The target was hypoxanthine phosphoribosyltransferase from Bdellovibrionota.

Target sequence: MNGLKISPYISAEQIQQKVSEIAAQLSQEFRQETLVAICVLKGSIMFYSDLIRRIDGDVQCEFFGVASYHDATTSSGEVKVTLDLTRPIEGQHVLLVEDIVDTGLTLNYLKANLLARKPKSLTTVVLLEKPEALKVKCDVDHVGFKIRNDFVVGYGLDYQGLYRNLPYIALVQDLQ

Starting minibinder sequence: MNEELKAYLEEVEEINKDGFTVERFSKSVEVMQKVEAKFPIDQVYDFIDEYAGDDKALKQLAQVAFGFARDIAENQ

Co-folded model of the target and the binder:
Amino acid sequence: MNGLKISPYISAEQIQQKVSEIAAQLSQEFRQETLVAICVLKGSIMFYSDLIRRIDGDVQCEFFGVASYHDATTSSGEVKVTLDLTRPIEGQHVLLVEDIVDTGLTLNYLKANLLARKPKSLTTVVLLEKPEALKVKCDVDHVGFKIRNDFVVGYGLDYQGLYRNLPYIALVQDLQ
Amino acid sequence: MNEELKAYLEEVEEINKDGFTVERFSKSVEVMQKVEAKFPIDQVYDFIDEYAGDDKALKQLAQVAFGFARDIAENQ
């Protein structure tokens, strides 16, 4: 029961190198600016913590919790906000940090929610993108790795709440 | 400019004039479901770009509401 068959896919070393590259780009892009960095919980927590500690300058940490309705029952396609920001972002430079984009629906909803709050700028950073799974146009400013439409765990990504603590990303084999 | 599409986007804009809420987003998706049923996907995205112009918040709102409308239609 507890043993998914997993195989290493993106090593801890590959992840840390990519995080350093993105952090360097963000540090240059936002020189002498304070960033409000938003962690989309729970999956982004590992990526977020490594990323923001490598960004030069002042970073204000914020956390945003979302859940989709499990059965997606309604024509509305509601997204539930389970944890909202603690401070206004009007006029601020905002960095939205997400672990993975597959359909693009959740990220696009988050962008609409945040843009309605009138930030000075909104920049999106995603560790993993599945281009083949995209259902909608979804612009992302920084992408770590583009991957196939495979199921992955580790480095914050879970299966049934487990495997988030792996220091690498693994492919899940024979998911039933 | 397509006058029917313009009327739908004006409706979405009016729904959201006082800010973003879950209820207003749901209503916006309902409007965009009518748009999805009547117009080709590429025509709608092109029109949203034209209608919203430099209004990034409106553009994102209309695009995401249409995206949800498309997902709902695909899953029926």
């Amino acid at each position: 029961m507890n043993g998914l068959k997993i195989s290493p896919y993106i090593s801890a070393e590959q992840i840390q190198q990519k995080v350093s590259e993105i952090a360097a780009q963000l540090s240059q892009e936002f020189r002498q600016e304070t960033l409000v960095a938003i962690c989309v919980l729970k999956g982004s927590i590992m990526f977020y913590s490594d990323l923001i500690r490598r960004i030069d300058g002042d970073v204000q940490c914020e956390f945003f919790g979302v859940a989709s309705y499990h059965d997606a029952t309604t024509s509305s396609g509601e997204v539930k906000v389970t944890l909202d920001l603690t401070r206004p972002i009007e006029g601020q430079h905002v960095l939205l940090v997400e672990d993975i984009v597959d359909t693009g629906l959740t990220l696009n909803y988050l962008k609409a929610n945040l843009l309605a709050r009138k930030p000075k700028s909104l920049t999106t950073v995603v560790l993993l993108e599945k281009p083949e799974a995209l259902k909608v146009k979804c612009d992302v400013d920084h992408v770590g790795f583009k991957i196939r439409n495979d199921f992955v765990v580790g480095y914050g990504l879970d299966y049934q709440g487990l495997y988030r603590n792996l220091p690498y990303i693994a492919l899940v084999q024979d998911l039933q | 400019m397509n006058e029917e599409l313009k009327a739908y986007l004006e409706e979405v804009e009016e729904i959201n004039k006082d800010g973003f809420t879950v209820e207003r987003f749901s209503k916006s998706v309902e409007v965009m479901q009518k748009v999805e049923a009547k117009f080709p996907i590429d025509q709608v995205y092109d029109f949203i770009d034209e209608y919203a112009g430099d209004d990034k918040a409106l553009k994102q709102l209309a695009q995401v509401a249409f995206g949800f409308a498309r997902d709902i239609a695909e899953n029926q």

All structures and outcomes described here were computed rather than measured, and real binding may differ.

## Variant 1: F68R

The binder bearing F68R was predicted to hold the target far less well than the starting design, which served as the first template. Phe68, on the binder's fourth helix, had rested against the target's Gly77, Leu105 and Tyr109, spanning a loop and a helix. With arginine there, the binder could not be placed reliably. A flexible, charged side chain was probably a poor substitute for a flat ring on this largely nonpolar patch, and Phe68 stayed.

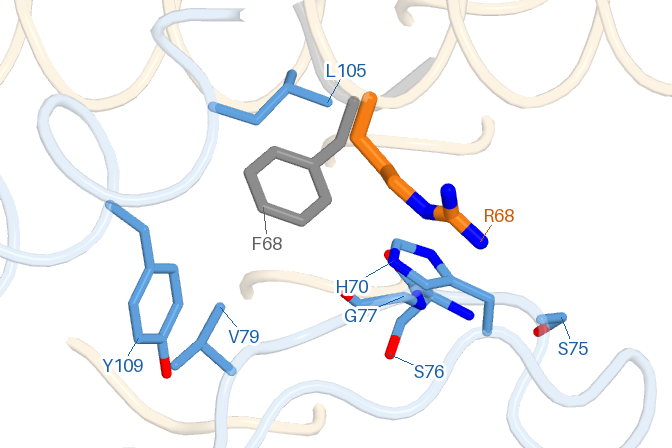
F68R, with the old side chain in gray, the new one in orange and target residues, including Gly77, Leu105 and Tyr109, in blue. In every panel, a dashed line is a polar contact in that particular model; the text follows the consensus of the predictions, so the two can differ.

## Variant 2: F68I

Predicted affinity following F68I turned out far lower than the template's. Isoleucine kept the position hydrophobic, yet again no convincing binding mode emerged. Nonpolar character alone therefore seemed insufficient: a shorter, branched side chain may have been unable to reach from the target's Gly77 across to Leu105 and Tyr109. The replacement was dropped.

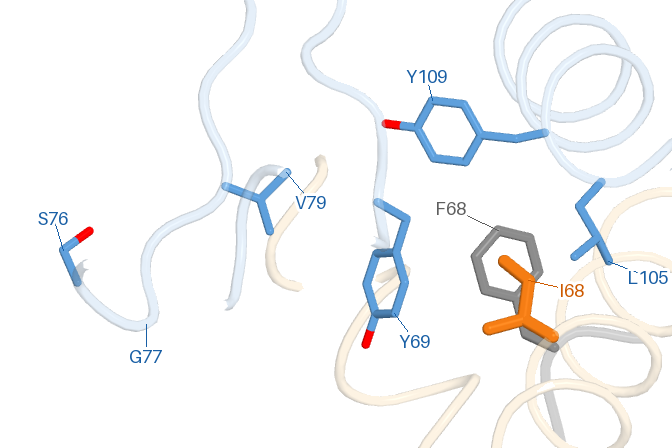
F68I, shown with the target's Gly77, Val79, Leu105 and Tyr109.

## Variant 3: A57V

Once A57V was introduced, binding was expected to decrease sharply relative to the template. The binder's Ala57, on the fourth helix, had sat against Leu115 of the target, whereas the valine variant had no well-defined position on the target. Perhaps the helices approached too closely here to admit a branched side chain, although valine's lower helix propensity could also have mattered. Alanine was retained.

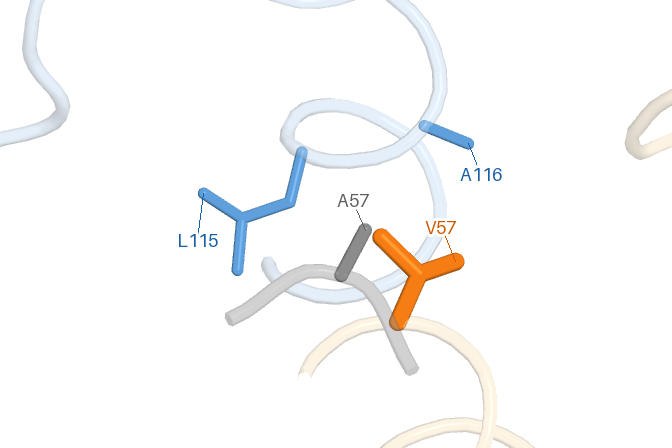
A57V beside the target's Leu115 and Ala116.

## Variant 4: F47V

With F47V made, recognition of the target was predicted to improve. Position 47 lay on the binder's third helix, and neither phenylalanine nor valine touched the target consistently, so the contacts did not explain the gain. Removing a bulky ring might have altered how the binder's own helices settled together. This variant became the template.

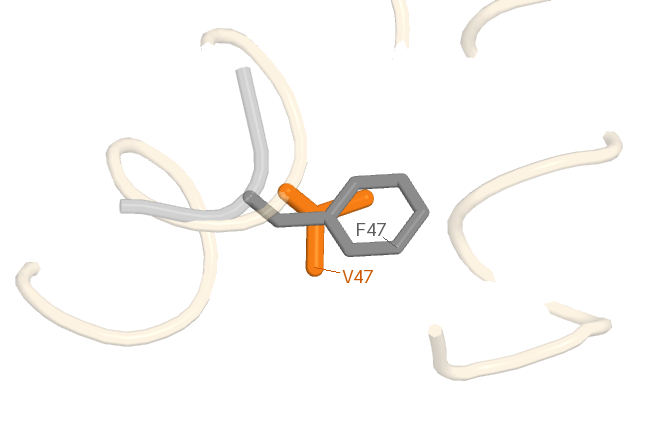
F47V on the binder, with no target residue near enough to be drawn.

## Variant 5: D71N

The binder carrying D71N was modelled as binding much more weakly than the template. Asp71, on the fourth helix, had leaned on the target's Leu105 and formed a salt bridge with its Lys135. Asparagine preserved the leucine contact and still reached the lysine, but through a hydrogen bond. Since the two side chains are almost the same shape, the missing negative charge was the likeliest cause. Asp71 was kept.

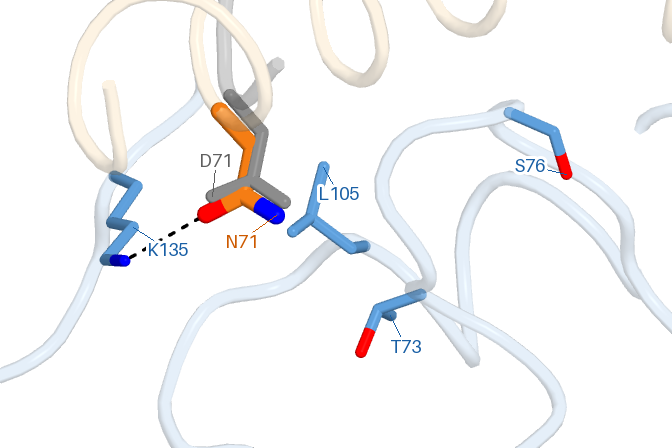
D71N with the target's Thr73, Ser76, Leu105 and Lys135.

## Variant 6: V64I

Computed affinity after V64I came out far below that of the template. Val64, in the middle of the binder's fourth helix, had fitted against Asn108 and Tyr109 on the target helix. Isoleucine added only a methylene group, yet the arrangement of the complex became uncertain. This suggested very little spare room at that spot, and the template was left as it was.

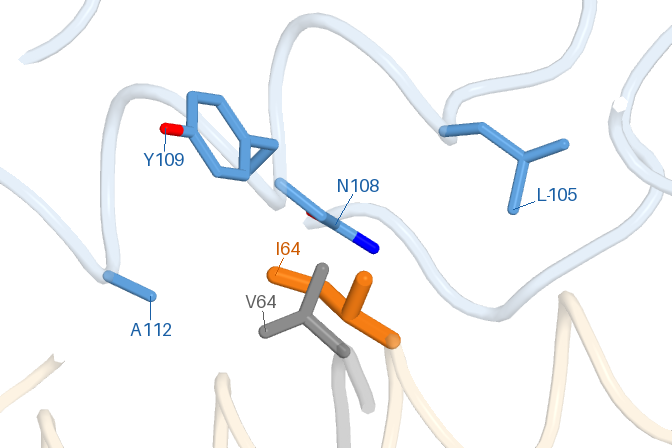
V64I among the target's Leu105, Asn108, Tyr109 and Ala112.

## Variant 7: I72V

With I72V in place, binding was expected to stay about level with the template. There, Ile72, near the end of the binder's fourth helix, only grazed Ser75 and Gly77 in a target loop; valine settled against the neighboring Ser76. Trading one peripheral contact for another apparently mattered little, and the replacement was not carried forward.

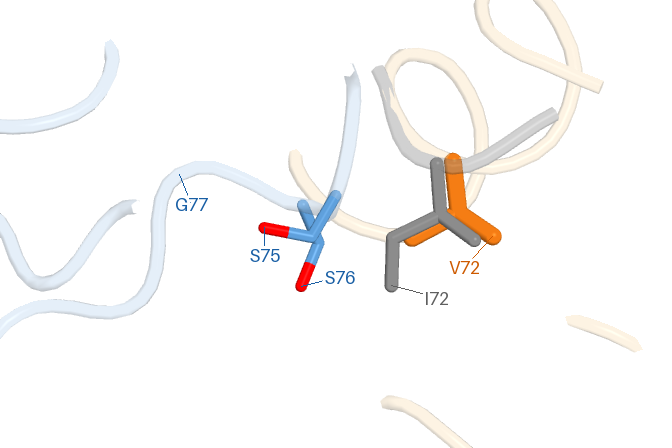
I72V next to the target's Ser75, Ser76 and Gly77.

## Variant 8: F20E

On making F20E, predicted recognition of the target deteriorated severely. Phe20 had reached from a binder loop to cover Tyr109, Ala112, Asn113 and Ala116 along the target helix. The glutamate variant gave no dependable model of the complex. Burying a carboxylate against alanine methyl groups and an aromatic ring is costly, which, together with the lost packing, plausibly accounted for the result. Phe20 remained.

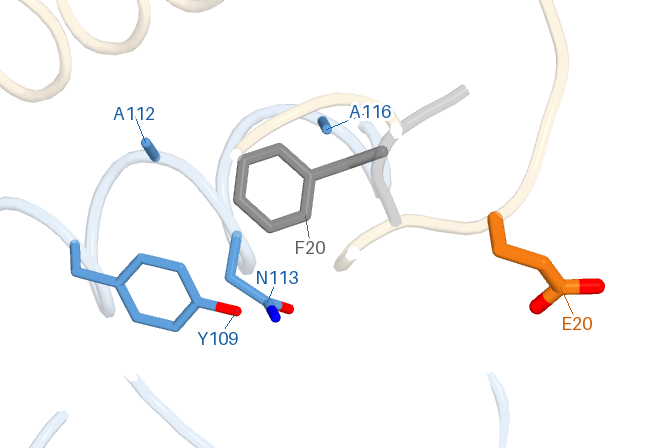
F20E laid onto the template's pose, with the target's Tyr109, Ala112, Asn113 and Ala116.

## Variant 9: V64F

The binder bearing V64F was predicted to stick far worse than the template. Valine had lain against the target's Asn108 and Tyr109, but with phenylalanine the binder's placement was too uncertain to assign contacts. As with isoleucine, the simplest reading was that added bulk at position 64 kept the two helices apart. The variant was set aside.

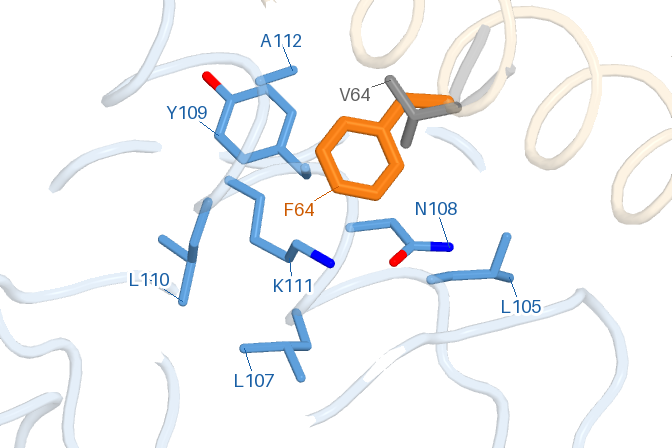
V64F superimposed on the template's pose, with target residues including Leu105, Asn108, Tyr109 and Ala112.

## Variant 10: Q60W

Modelled affinity following Q60W proved much lower than the template's. Gln60, on the binder's fourth helix, had hydrogen-bonded to the backbone of the target's Asn108 while lying along Lys111, Ala112 and Leu115. No trustworthy complex was obtained with tryptophan. Its large, rigid ring probably could not follow the path of the slender glutamine, though this variant could not separate crowding from the loss of the original contacts. Gln60 stayed.

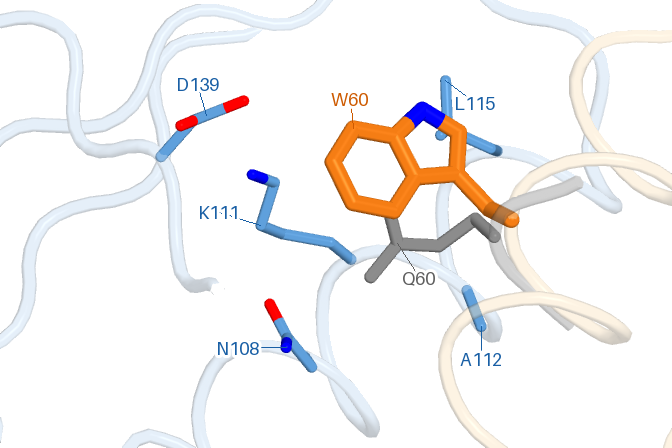
Q60W with the target's Asn108, Lys111, Ala112 and Leu115.

## Variant 11: V22P

Once V22P was introduced, binding was expected to increase over the template. Valine and proline alike merely brushed the target's Val79, Val81 and Tyr109, so the contacts offered no explanation. Position 22 sat at the beginning of the binder's second helix, where proline is often well accommodated, and it may have steadied the backbone close to Phe20. The template now carried V22P+F47V.

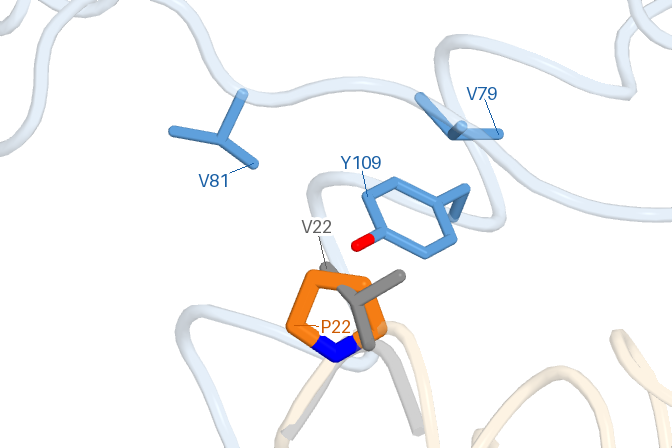
V22P near the target's Val79, Val81 and Tyr109.

## Variant 12: R70I

With R70I made, recognition of the target was predicted to deteriorate. Arg70, on the binder's fourth helix, made only glancing contact with the target's Lys135 and Val136 in the template, and isoleucine made no lasting contact at all. A long polar side chain may have been useful for reaching this loop, but such light contacts were only a partial explanation. Arginine was retained.

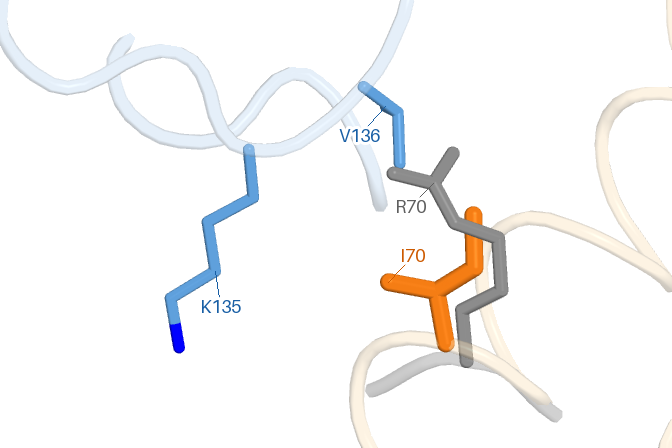
R70I alongside the target's Lys135 and Val136.

## Variant 13: F25L

The binder carrying F25L was computed to grip the target far less well than the template. On the second helix, leucine still met the target's Tyr109, as Phe25 had, but contacts shifted elsewhere. The binder's Tyr45 and Lys56 picked up the target's Lys137 and Leu115, respectively, and its Gln60 gained a hydrogen bond to the target's Asn108. Meanwhile, the binder's Phe68 lost touch with the target's Val79.

The ring at position 25 may thus have helped seat the binder around Tyr109 in a way the new contacts could not make up for. Phe25 was kept.

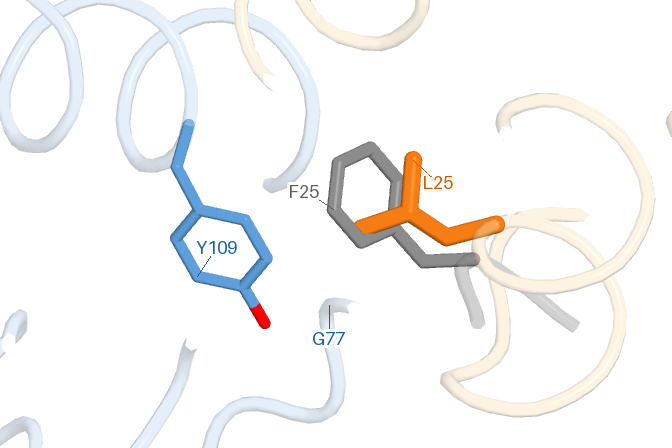
F25L with the target's Gly77 and Tyr109.

## Variant 14: D18E

Predicted affinity following D18E was essentially unchanged. Neither aspartate nor glutamate at this binder loop position engaged the target persistently. A slightly longer side chain of the same charge presumably had little to alter, and the template kept Asp18.

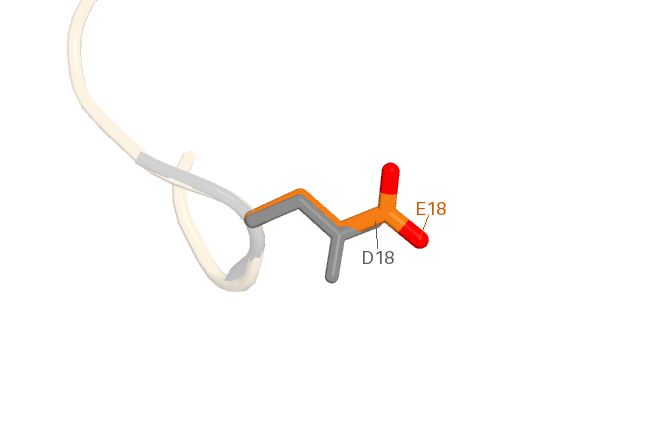
D18E on the binder, with no target residue close enough to show.

## Variant 15: F68A

With F68A in place, binding was expected to fall far below that of the template. In that design, the binder's Phe68 nestled among the target's Tyr69, Gly77, Val79, Leu105 and Tyr109. Alanine gave up all of these and touched only the target's Ser76. Taken with the arginine and isoleucine variants, this pointed to a site needing a large, flat, nonpolar group. The phenylalanine remained.

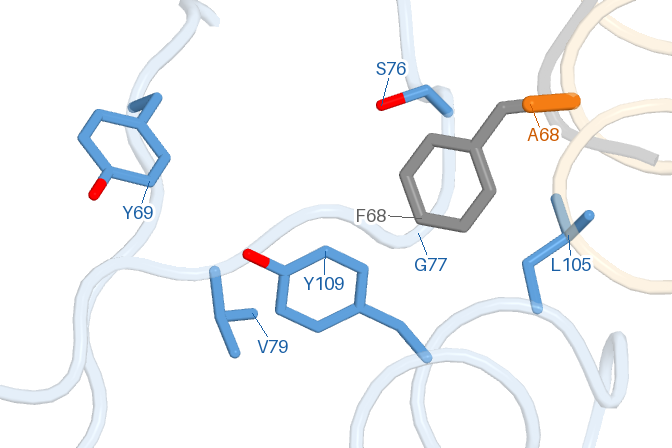
F68A amid the target's Tyr69, Ser76, Gly77, Val79, Leu105 and Tyr109.

## Variant 16: V64S

On making V64S, predicted recognition of the target improved. Serine gave up valine's contact with the target's Tyr109, but stayed against Asn108 and formed a hydrogen bond to its backbone. The binder's Gln60 lost its own bond to that backbone, while its Tyr45 came to rest on the target's Lys137.

Since both larger residues had fared badly here, a small side chain probably suited the close approach of the helices, with the hydroxyl taking over a polar role from Gln60. The contributions of size and hydrogen bonding were not separated. This variant became the template.

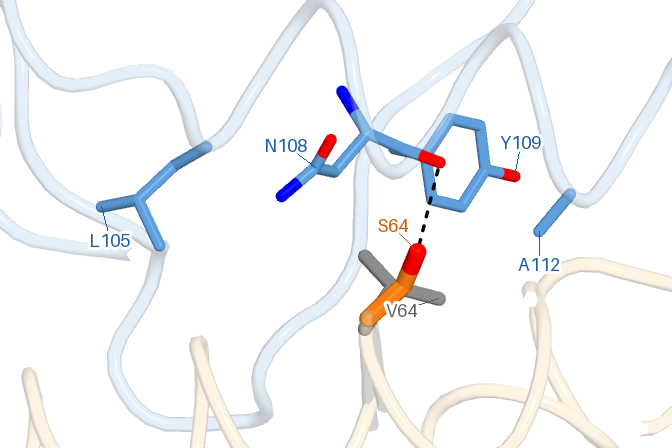
V64S facing the target's Leu105, Asn108, Tyr109 and Ala112.

## Variant 17: E23L

The binder bearing E23L was predicted to stick about as well as the template. Glu23, on the second helix, only skimmed the target's Glu78, and leucine found no stable partner on the target. Removing one of two nearby negative charges can help, but any repulsion here was probably weak and screened by solvent. The replacement was not adopted.

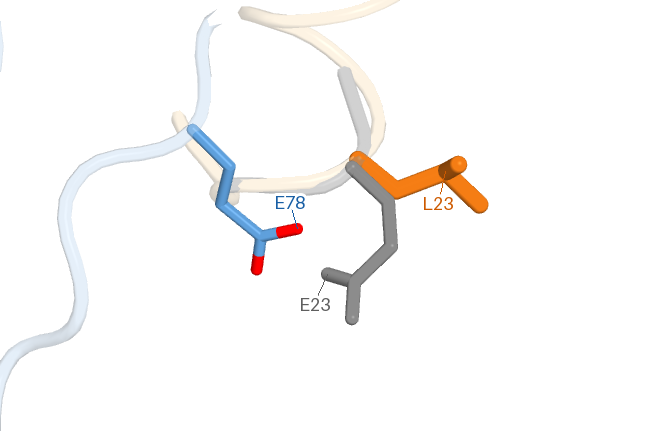
E23L with the target's Glu78.

## Variant 18: V47D

Computed affinity after V47D turned out about the same as the template's. Like valine, aspartate on this part of the binder's third helix had no sustained contact with the target. That such different residues performed alike suggested the earlier gain came from removing phenylalanine more than from anything particular to valine. Val47 stayed.

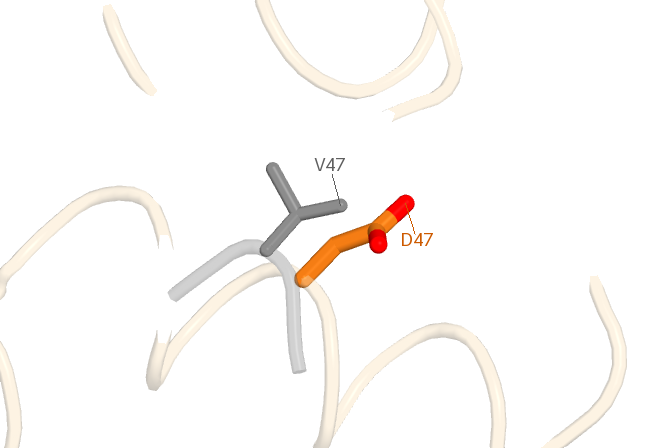
V47D on the binder, with no target residue within drawing range.

## The resulting design and the target's preferences

The best design carried V22P+F47V+V64S. It was predicted to bind far better than the starting design, and its interface was modelled with confidence.

Final sequence: MNEELKAYLEEVEEINKDGFTPERFSKSVEVMQKVEAKFPIDQVYDVIDEYAGDDKALKQLAQSAFGFARDIAENQ

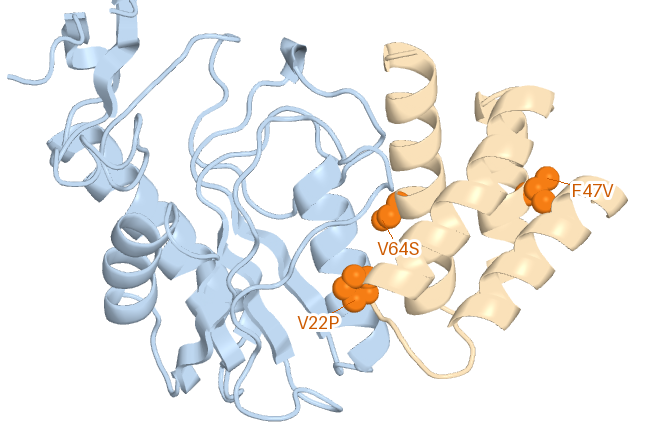
The whole final complex, with the target in pale blue, the binder in pale orange and the side chains changed by V22P+F47V+V64S as orange spheres.

The predictions favored a binder that gathered aromatic rings around the target's Tyr109. The binder's Phe20 covered the target helix from there to Ala116, Phe25 met the tyrosine itself, and Phe68 linked Leu105 and Tyr109 with the target loop at Gly77 and Val79. Every charged or aliphatic substitute tried at these positions was heavily penalized.

Along the binder's fourth helix, the predictions favored a close fit: a small Ala57 against the target's Leu115, a slim Gln60 along its Lys111, Ala112 and Leu115, and a small, hydrogen-bonding Ser64 at its Asn108. They also preferred a negative charge at binder position 71, opposite the target's Lys135, and arginine over isoleucine at 70. Outside this core, proline at 22 and a residue smaller than phenylalanine at 47 appeared to help indirectly, while positions 18, 23 and 72 tolerated the replacements tried. On these predictions, the changes to avoid were removing the rings at binder positions 20, 25 and 68, neutralizing Asp71, and adding bulk at 57, 60 or 64.